# Interface replacements in a minibinder against 2-C-methyl-D-erythritol 2,4-cyclodiphosphate synthase

The target was 2-C-methyl-D-erythritol 2,4-cyclodiphosphate synthase from Enterococcus faecalis.

Target sequence: MIRIGQGFDVHQLVPQRPLIIGGVTLPYEKGLLGHSDADVLTHAIIDAILGAAGLGDIGQLFPETDPQFKNANSVNLLKKVNEKVGRSGFTIGNIDCTILAEEPKMSPYLAEMKKNLAASCHLAVTQVNIKATTMETMGFVGKKEGIGAIAVALLEK

Starting binder sequence: GGDDYDFEGLSRAEQLRALQRQALDRAAEAEARGDPYEALQHDLVYDIVSRYMDNPELSMTEAMQDAMENFIEDMAEIERRR

Structure prediction before any mutation:
Amino acid sequence: MIRIGQGFDVHQLVPQRPLIIGGVTLPYEKGLLGHSDADVLTHAIIDAILGAAGLGDIGQLFPETDPQFKNANSVNLLKKVNEKVGRSGFTIGNIDCTILAEEPKMSPYLAEMKKNLAASCHLAVTQVNIKATTMETMGFVGKKEGIGAIAVALLEK
Amino acid sequence: GGDDYDFEGLSRAEQLRALQRQALDRAAEAEARGDPYEALQHDLVYDIVSRYMDNPELSMTEAMQDAMENFIEDMAEIERRR
């Protein structure tokens, strides 16, 4: 059985928060707003995996109203999601994702993000592909008001 | 669950066609709600499967990468119209 899911997430950039993407803290003057650590890339990947498995979305599994998830480390949530889909008999085959951001430059950090995400799912780094692109000054991302991410996950049972 | 389709007992080709049908249905539902961003997200899944099925030399990983590039272009086009 082959399954494909997608996830898309956007978070607002705000002062006085750390910028965490793919479990890496990036040097920047702003960070992403959210109940958790607001790791937009990890959230998109979680949604892609859950969608492929037919297990809902991140909000259903980790509600913002539940205080146990306040300030949650999103990479740890991904580990829990991997365990949950594994118990349902799925194996993660491939993850492809794209970070949508004007600033900061993502390229120096992509290798470390890939390592964190692959390790969280017990995957080889070659099973996780991460790209970054700008929105050419267009839209919420292009105006430096937020950062987005889109992910696709291939699962097999 | 969140799975509207029964994949049990299907051949690989039948599973792929079922994934396409599911993606089309979900995209149509999103369009009916007036959410072109969600519709585009489901179209991404349709595009991956179509590329993989239509080209026997293309791996699923390559189909995912190619479809993602197209999704980014389509997203940018929606943003230009806003």

All structures and rankings described here came from prediction, not from measurement.

## The binder's N-terminal loop and helices 2 and 3

Design 1 introduced D3W and E79W and ranked about level with the starting binder, which remained the working design. In the binder's N-terminal loop, Trp3 rested against target Gly54, which Asp3 had only grazed. In helix 3, Trp79 turned the marginal contacts of Glu79 into packing against target Met135, Gly139, Phe140 and Val141. Binder Phe7 meanwhile lost contact with target Met1, and the added aromatic surface brought no net advantage.

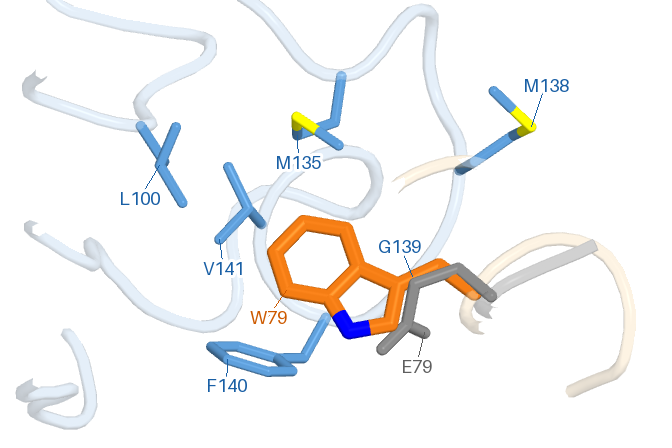
E79W is shown near target Met135, Gly139, Phe140 and Val141, with the old side chain in gray, the new one in orange and target residues in blue. Each close-up shows one of several predicted models, with close polar atoms joined by dashes; the text counts only contacts that most of the models share.

Design 2 combined H42L, V49I, Q65K and M68Y; it was strongly disfavored by the calculation and set aside. Of the original residues, only Met68 in helix 3 had been well packed, against target Ile150 and Ala151, whereas His42, Val49 and Gln65 had made glancing contacts. The new binder could not be placed reliably on the target. A rigid, hydroxyl-bearing ring may have fitted poorly where flexible methionine had lain, but that replacement was not tested alone.

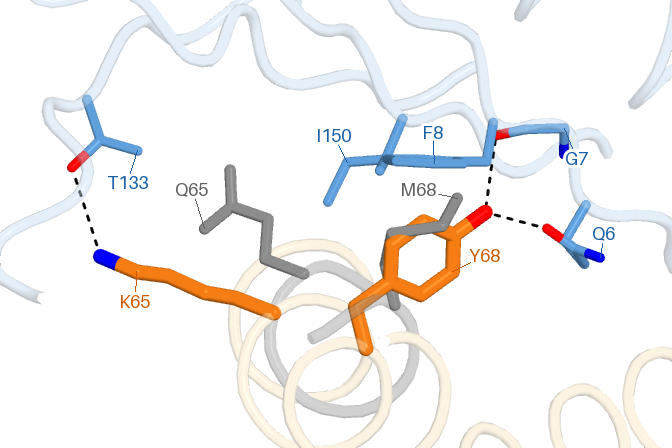
M68Y and Q65K are shown with target Gln6, Phe8, Thr133 and Ile150, the old binder being superimposed on the new pose.

With D3S, Q41A, L44F and N55S, design 3 ranked far lower and was discarded. In helix 2, Ala41 kept the contact of Gln41 with target Gln6 but did not reach Phe8. Phe44 lay against target Ile150 and Val152, as Leu44 had, while binder Ile48 and Met64 lost contact with target Ile4 and Leu154, respectively. Neither new loop serine engaged the target consistently. The bulkier ring at position 44 may have disturbed the neighboring hydrophobic packing.

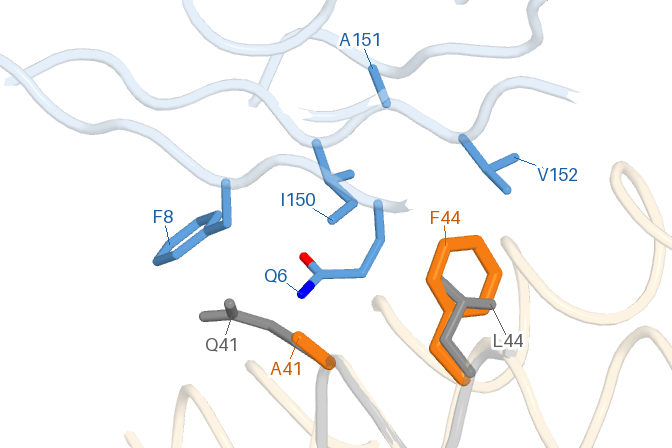
L44F and Q41A are shown with target Gln6, Phe8, Ile150 and Val152.

## The target's Met135 loop and strand surface

Design 4, carrying Q22R and A76K, was predicted to strengthen binding and became the working design. Ala76 in helix 3 had scarcely reached the target loop around Met135. Lys76 lay along target Met135, Glu136 and Met138, hydrogen-bonded to Thr133 and formed a salt bridge with Glu136, which also paired with binder Arg80. Lysine plausibly suited this site by offering a hydrocarbon stem to the methionines and a positive tip to the carboxylate. Arg22 in helix 1 gained only a light touch on target Ile4, although its contribution could not be separated.

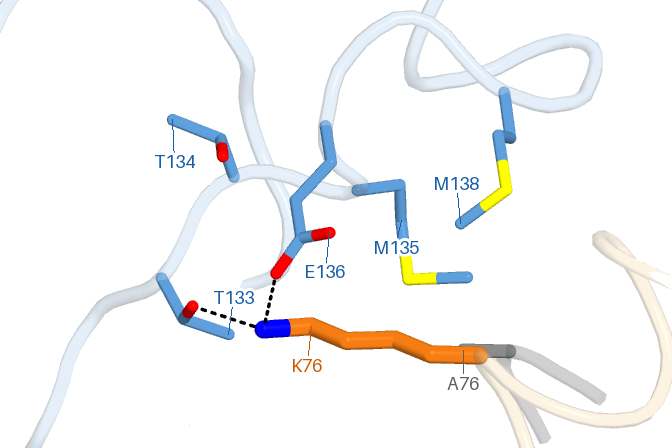
A76K is shown with target Thr133, Met135, Glu136 and Met138.

The replacements F7Y, Q15E, I48L and T61S in design 5 were predicted to destabilize the complex and were not kept. Tyr7 lost the packing of Phe7 against target Met1 and Arg3, and Glu15 lacked the hydrogen bond from Gln15 to the target Ile2 backbone. Ser61, a methyl group smaller than threonine, only brushed target Asn94. Leu48 preserved the contacts of Ile48 with target Ile4 and Val152. Several small losses may have added up.

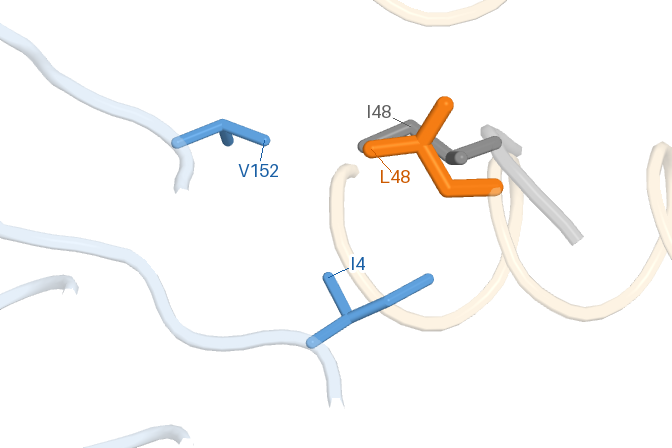
I48L is shown with target Ile4 and Val152.

Design 6 contained Y37F, E38G, Q41A and K76A and ranked lower, leaving the working design unchanged. Returning to Ala76 removed the salt bridge, the hydrogen bond and the close packing at the target's Met135 loop, a likely source of the decline. Phe37 met target Phe8 as Tyr37 had, while Ala41 again fell short of it. Position 38 made no stable contact before or after, but glycine may have loosened helix 2.

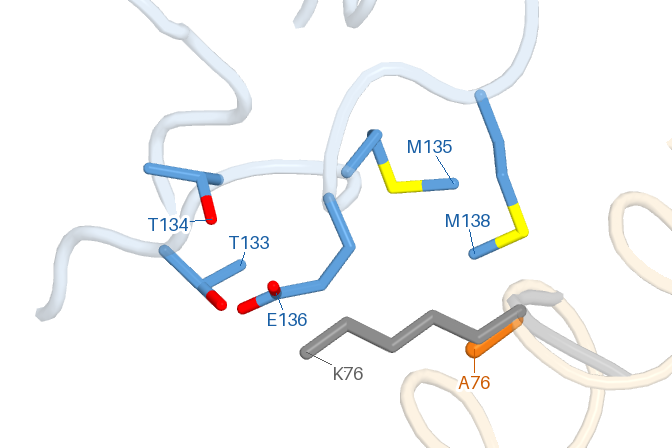
K76A is shown with target Thr133, Met135, Glu136 and Met138.

Design 7 brought together L16M, L19Q, M64I and M68Y, was predicted to weaken binding greatly, and was dropped. Binder Leu16 and Leu19 had covered target Ile2 and Ile4. Met64 and Met68 had spread across the target strands, including Asn94, Ile150, Val152 and Leu154. No dependable bound arrangement emerged, so new contacts could not be assigned. The similar result of design 2 cast suspicion on the shared M68Y, although polar Gln19 or branched Ile64 could also have disrupted packing.

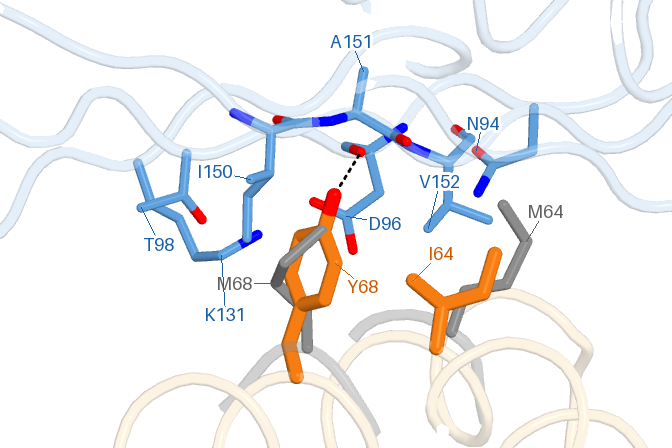
M68Y and M64I are shown with target Asn94, Asp96, Ile150, Ala151 and Val152.

## The target's N-terminal strand and Asn94

For design 8, with Q41A and T61V, the calculation showed no clear preference, and the working design stood. Ala41 gave up target Phe8 while retaining Gln6. Val61, similar in shape to threonine, stayed against target Asn94. Neither the amide at binder position 41 nor the hydroxyl at position 61 therefore appeared essential, and Q41A alone seemed unlikely to explain designs 3 and 6.

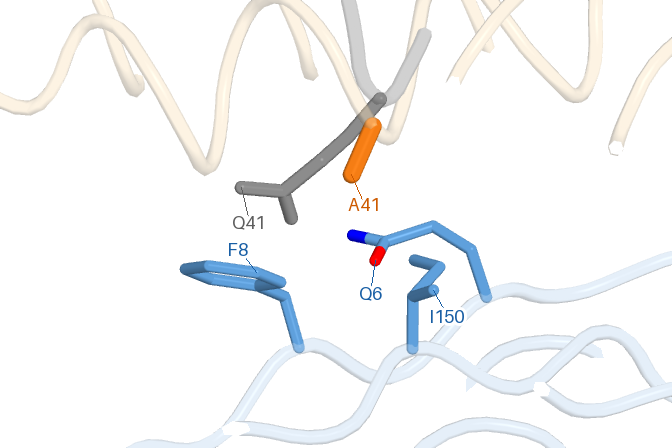
Q41A is shown with target Gln6, Phe8 and Ile150.

Design 9 joined Q15E and E38Q to Q41A and T61V; it ranked slightly higher and became the working design. Glu15 kept the contacts of glutamine with target Met1 and the Ile2 backbone and added a salt bridge to Arg3. Gln38 hydrogen-bonded to target Gln6 and the Phe8 backbone, whereas Glu38 had lacked a steady partner. Ala41 and Val61 behaved as before, and binder Arg22 now bonded to the backbone of target Ile4 and Ala52. Comparison with design 8 pointed to Q15E, E38Q or both. Because Glu15 had formed no such bridge in design 5, its value probably depended on its surroundings.

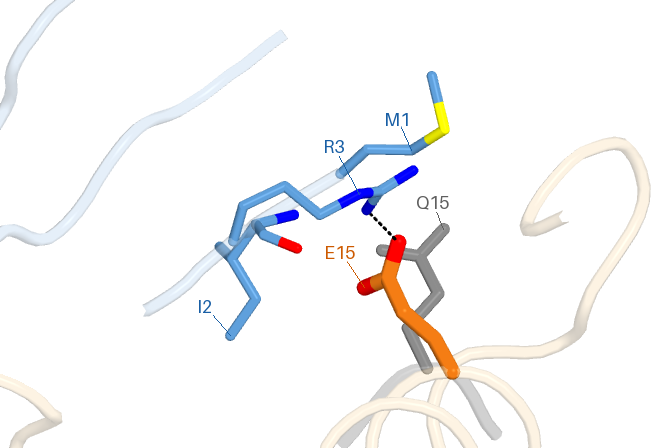
Q15E is shown with target Met1, Ile2 and Arg3.

R22E, H42A, V45Q and I72V left predicted binding essentially unchanged in design 10 and were not carried forward. Glu22 exchanged the backbone hydrogen bonds of Arg22 for a salt bridge with target Arg3, although binder Arg26 also came near that like charge. Ala42 lost the hydrogen bond of His42 to target Gln6. Gln45 retained target Ile4 but not Gly5 or Gln6, and Val72 still met target Thr98. The new charge pair may have offset these losses.

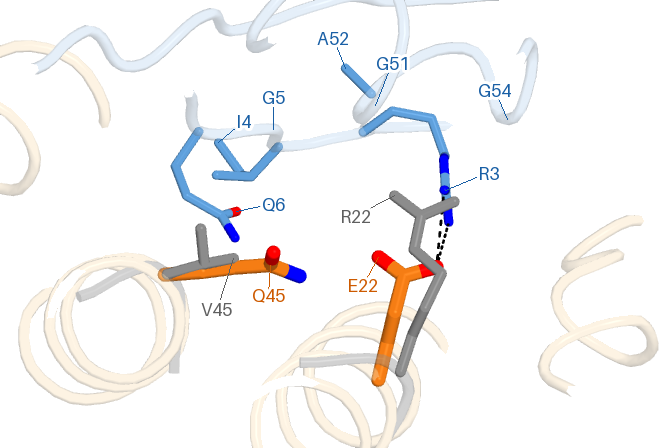
R22E and V45Q are shown with target Arg3, Ile4, Gln6 and Ala52.

## The hydrophobic center and its rim

Design 11 introduced G2S, A18L, L44M and Q65A, was predicted to boost binding slightly, and was adopted as the working design. Met44 lay against target Ile150, whereas Leu44 had also reached Val152. Binder Ser2 and Leu18 had no persistent target contact, and Ala65 only skimmed target Asp96. These contacts did not explain the gain.

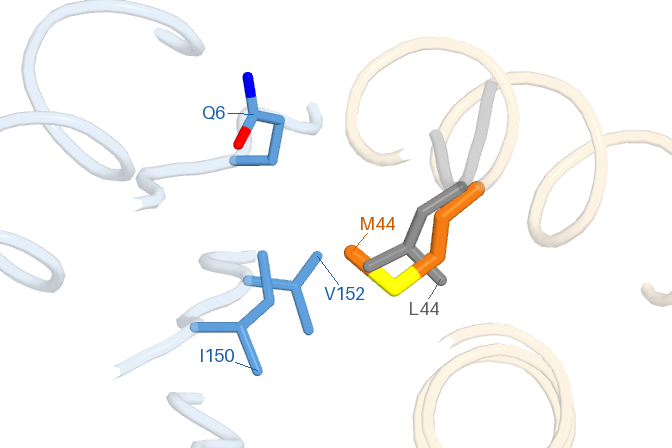
L44M is shown with target Gln6, Ile150 and Val152.

Design 12, comprising E15Q, R22Q, A41Q and V61S, was predicted to diminish binding and was rejected. Neutral Gln15 lost the salt bridge to target Arg3, and Gln22 lost the hydrogen bonds to the target Ile4 and Ala52 backbone. Ser61 made little contact with target Asn94, as in design 5. Gln41 regained target Phe8 and bonded to Gln6, but binder Gln38 lost its own bond to Gln6. The gains at position 41 apparently did not make up for the other changes.

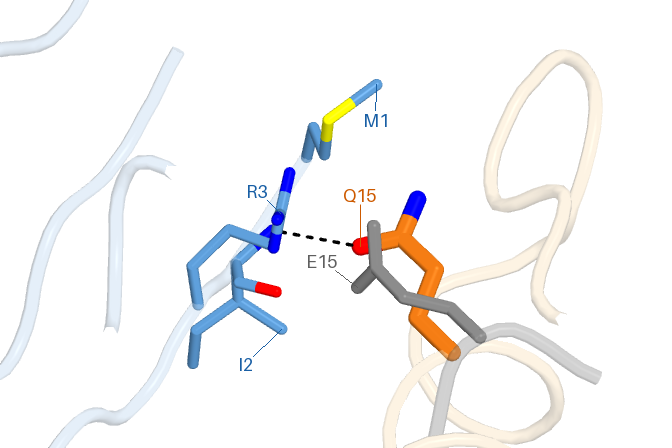
E15Q is shown with target Met1, Ile2 and Arg3.

With D3S and F7Y, design 13 ranked on a par with the working design, which was retained. Ser3 lost the contact of Asp3 with target Gly54, while Tyr7 lay against target Arg3 as Phe7 had. This tolerance in the binder's loop suggested that other replacements had driven the declines in designs 3 and 5.

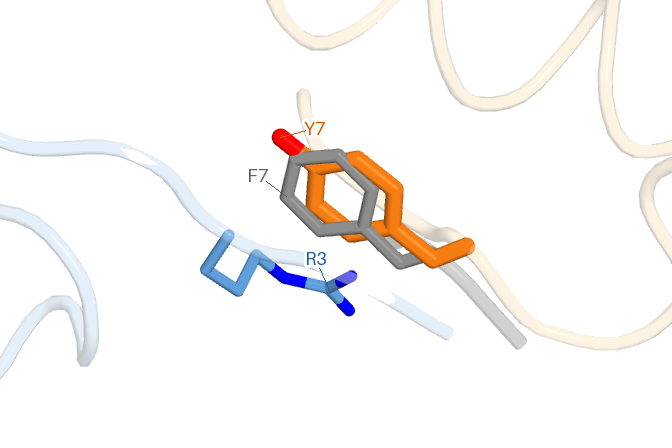
F7Y is shown with target Arg3.

Design 14 carried D3S, Y37F, M64F and K76A; it was disfavored by the calculation and not adopted. Ala76 again gave up the interactions with target Thr133 and the Met135 loop. Phe64 kept target Val152 and Leu154 and gained Asp96, but lost Asn94 and Ala153. Ser3 left target Gly54, and Phe37 stayed on target Phe8. Together with design 6, the result supported a role for Lys76, although both designs also contained Y37F and the ring at position 64 may have contributed here.

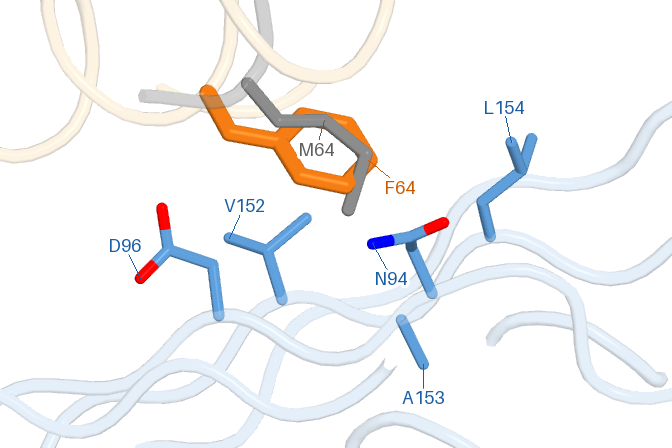
M64F is shown with target Asn94, Asp96, Val152, Ala153 and Leu154.

## The complete interface

Design 11 was the best overall and ranked far higher than the starting binder. It carried Q22R and A76K from design 4; Q15E, E38Q, Q41A and T61V from design 9; and its own G2S, A18L, L44M and Q65A. Its interface was predicted with confidence.

Final binder sequence: GSDDYDFEGLSRAEELRLLQRRALDRAAEAEARGDPYQALAHDMVYDIVSRYMDNPELSMVEAMADAMENFIEDMKEIERRR

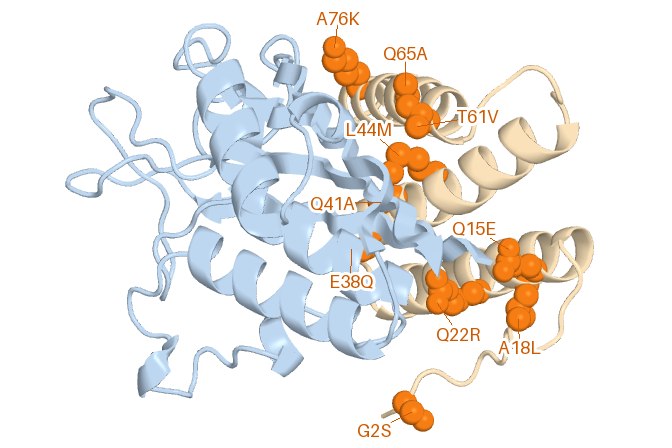
The whole final complex is shown with the target in pale blue, the binder in pale orange and side chains differing from the start as orange spheres.

The predictions favored a largely aliphatic center, with binder Met44, Val45, Ile48, Met60, Met64 and Met68 covering the target surface formed by Ile4, Ile150, Val152 and Leu154. Beside target Asn94, they appeared to prefer valine or threonine to serine at binder position 61.

Around this center, the favored designs matched polar side chains to particular partners. The best supported was long, positive Lys76, reaching target Thr133 and Glu136. Binder Glu15 paired with target Arg3, Gln38 bonded to target Gln6 and the Phe8 backbone, and Arg22 bonded to target backbone, although a design with glutamate at position 22 ranked similarly.

The predictions argued against aromatic rings at binder positions 44, 64 and 68, serine at 61 and alanine at 76, while extra tryptophan at the rim offered no advantage. Because every design changed more than one residue, these preferences remained inferences.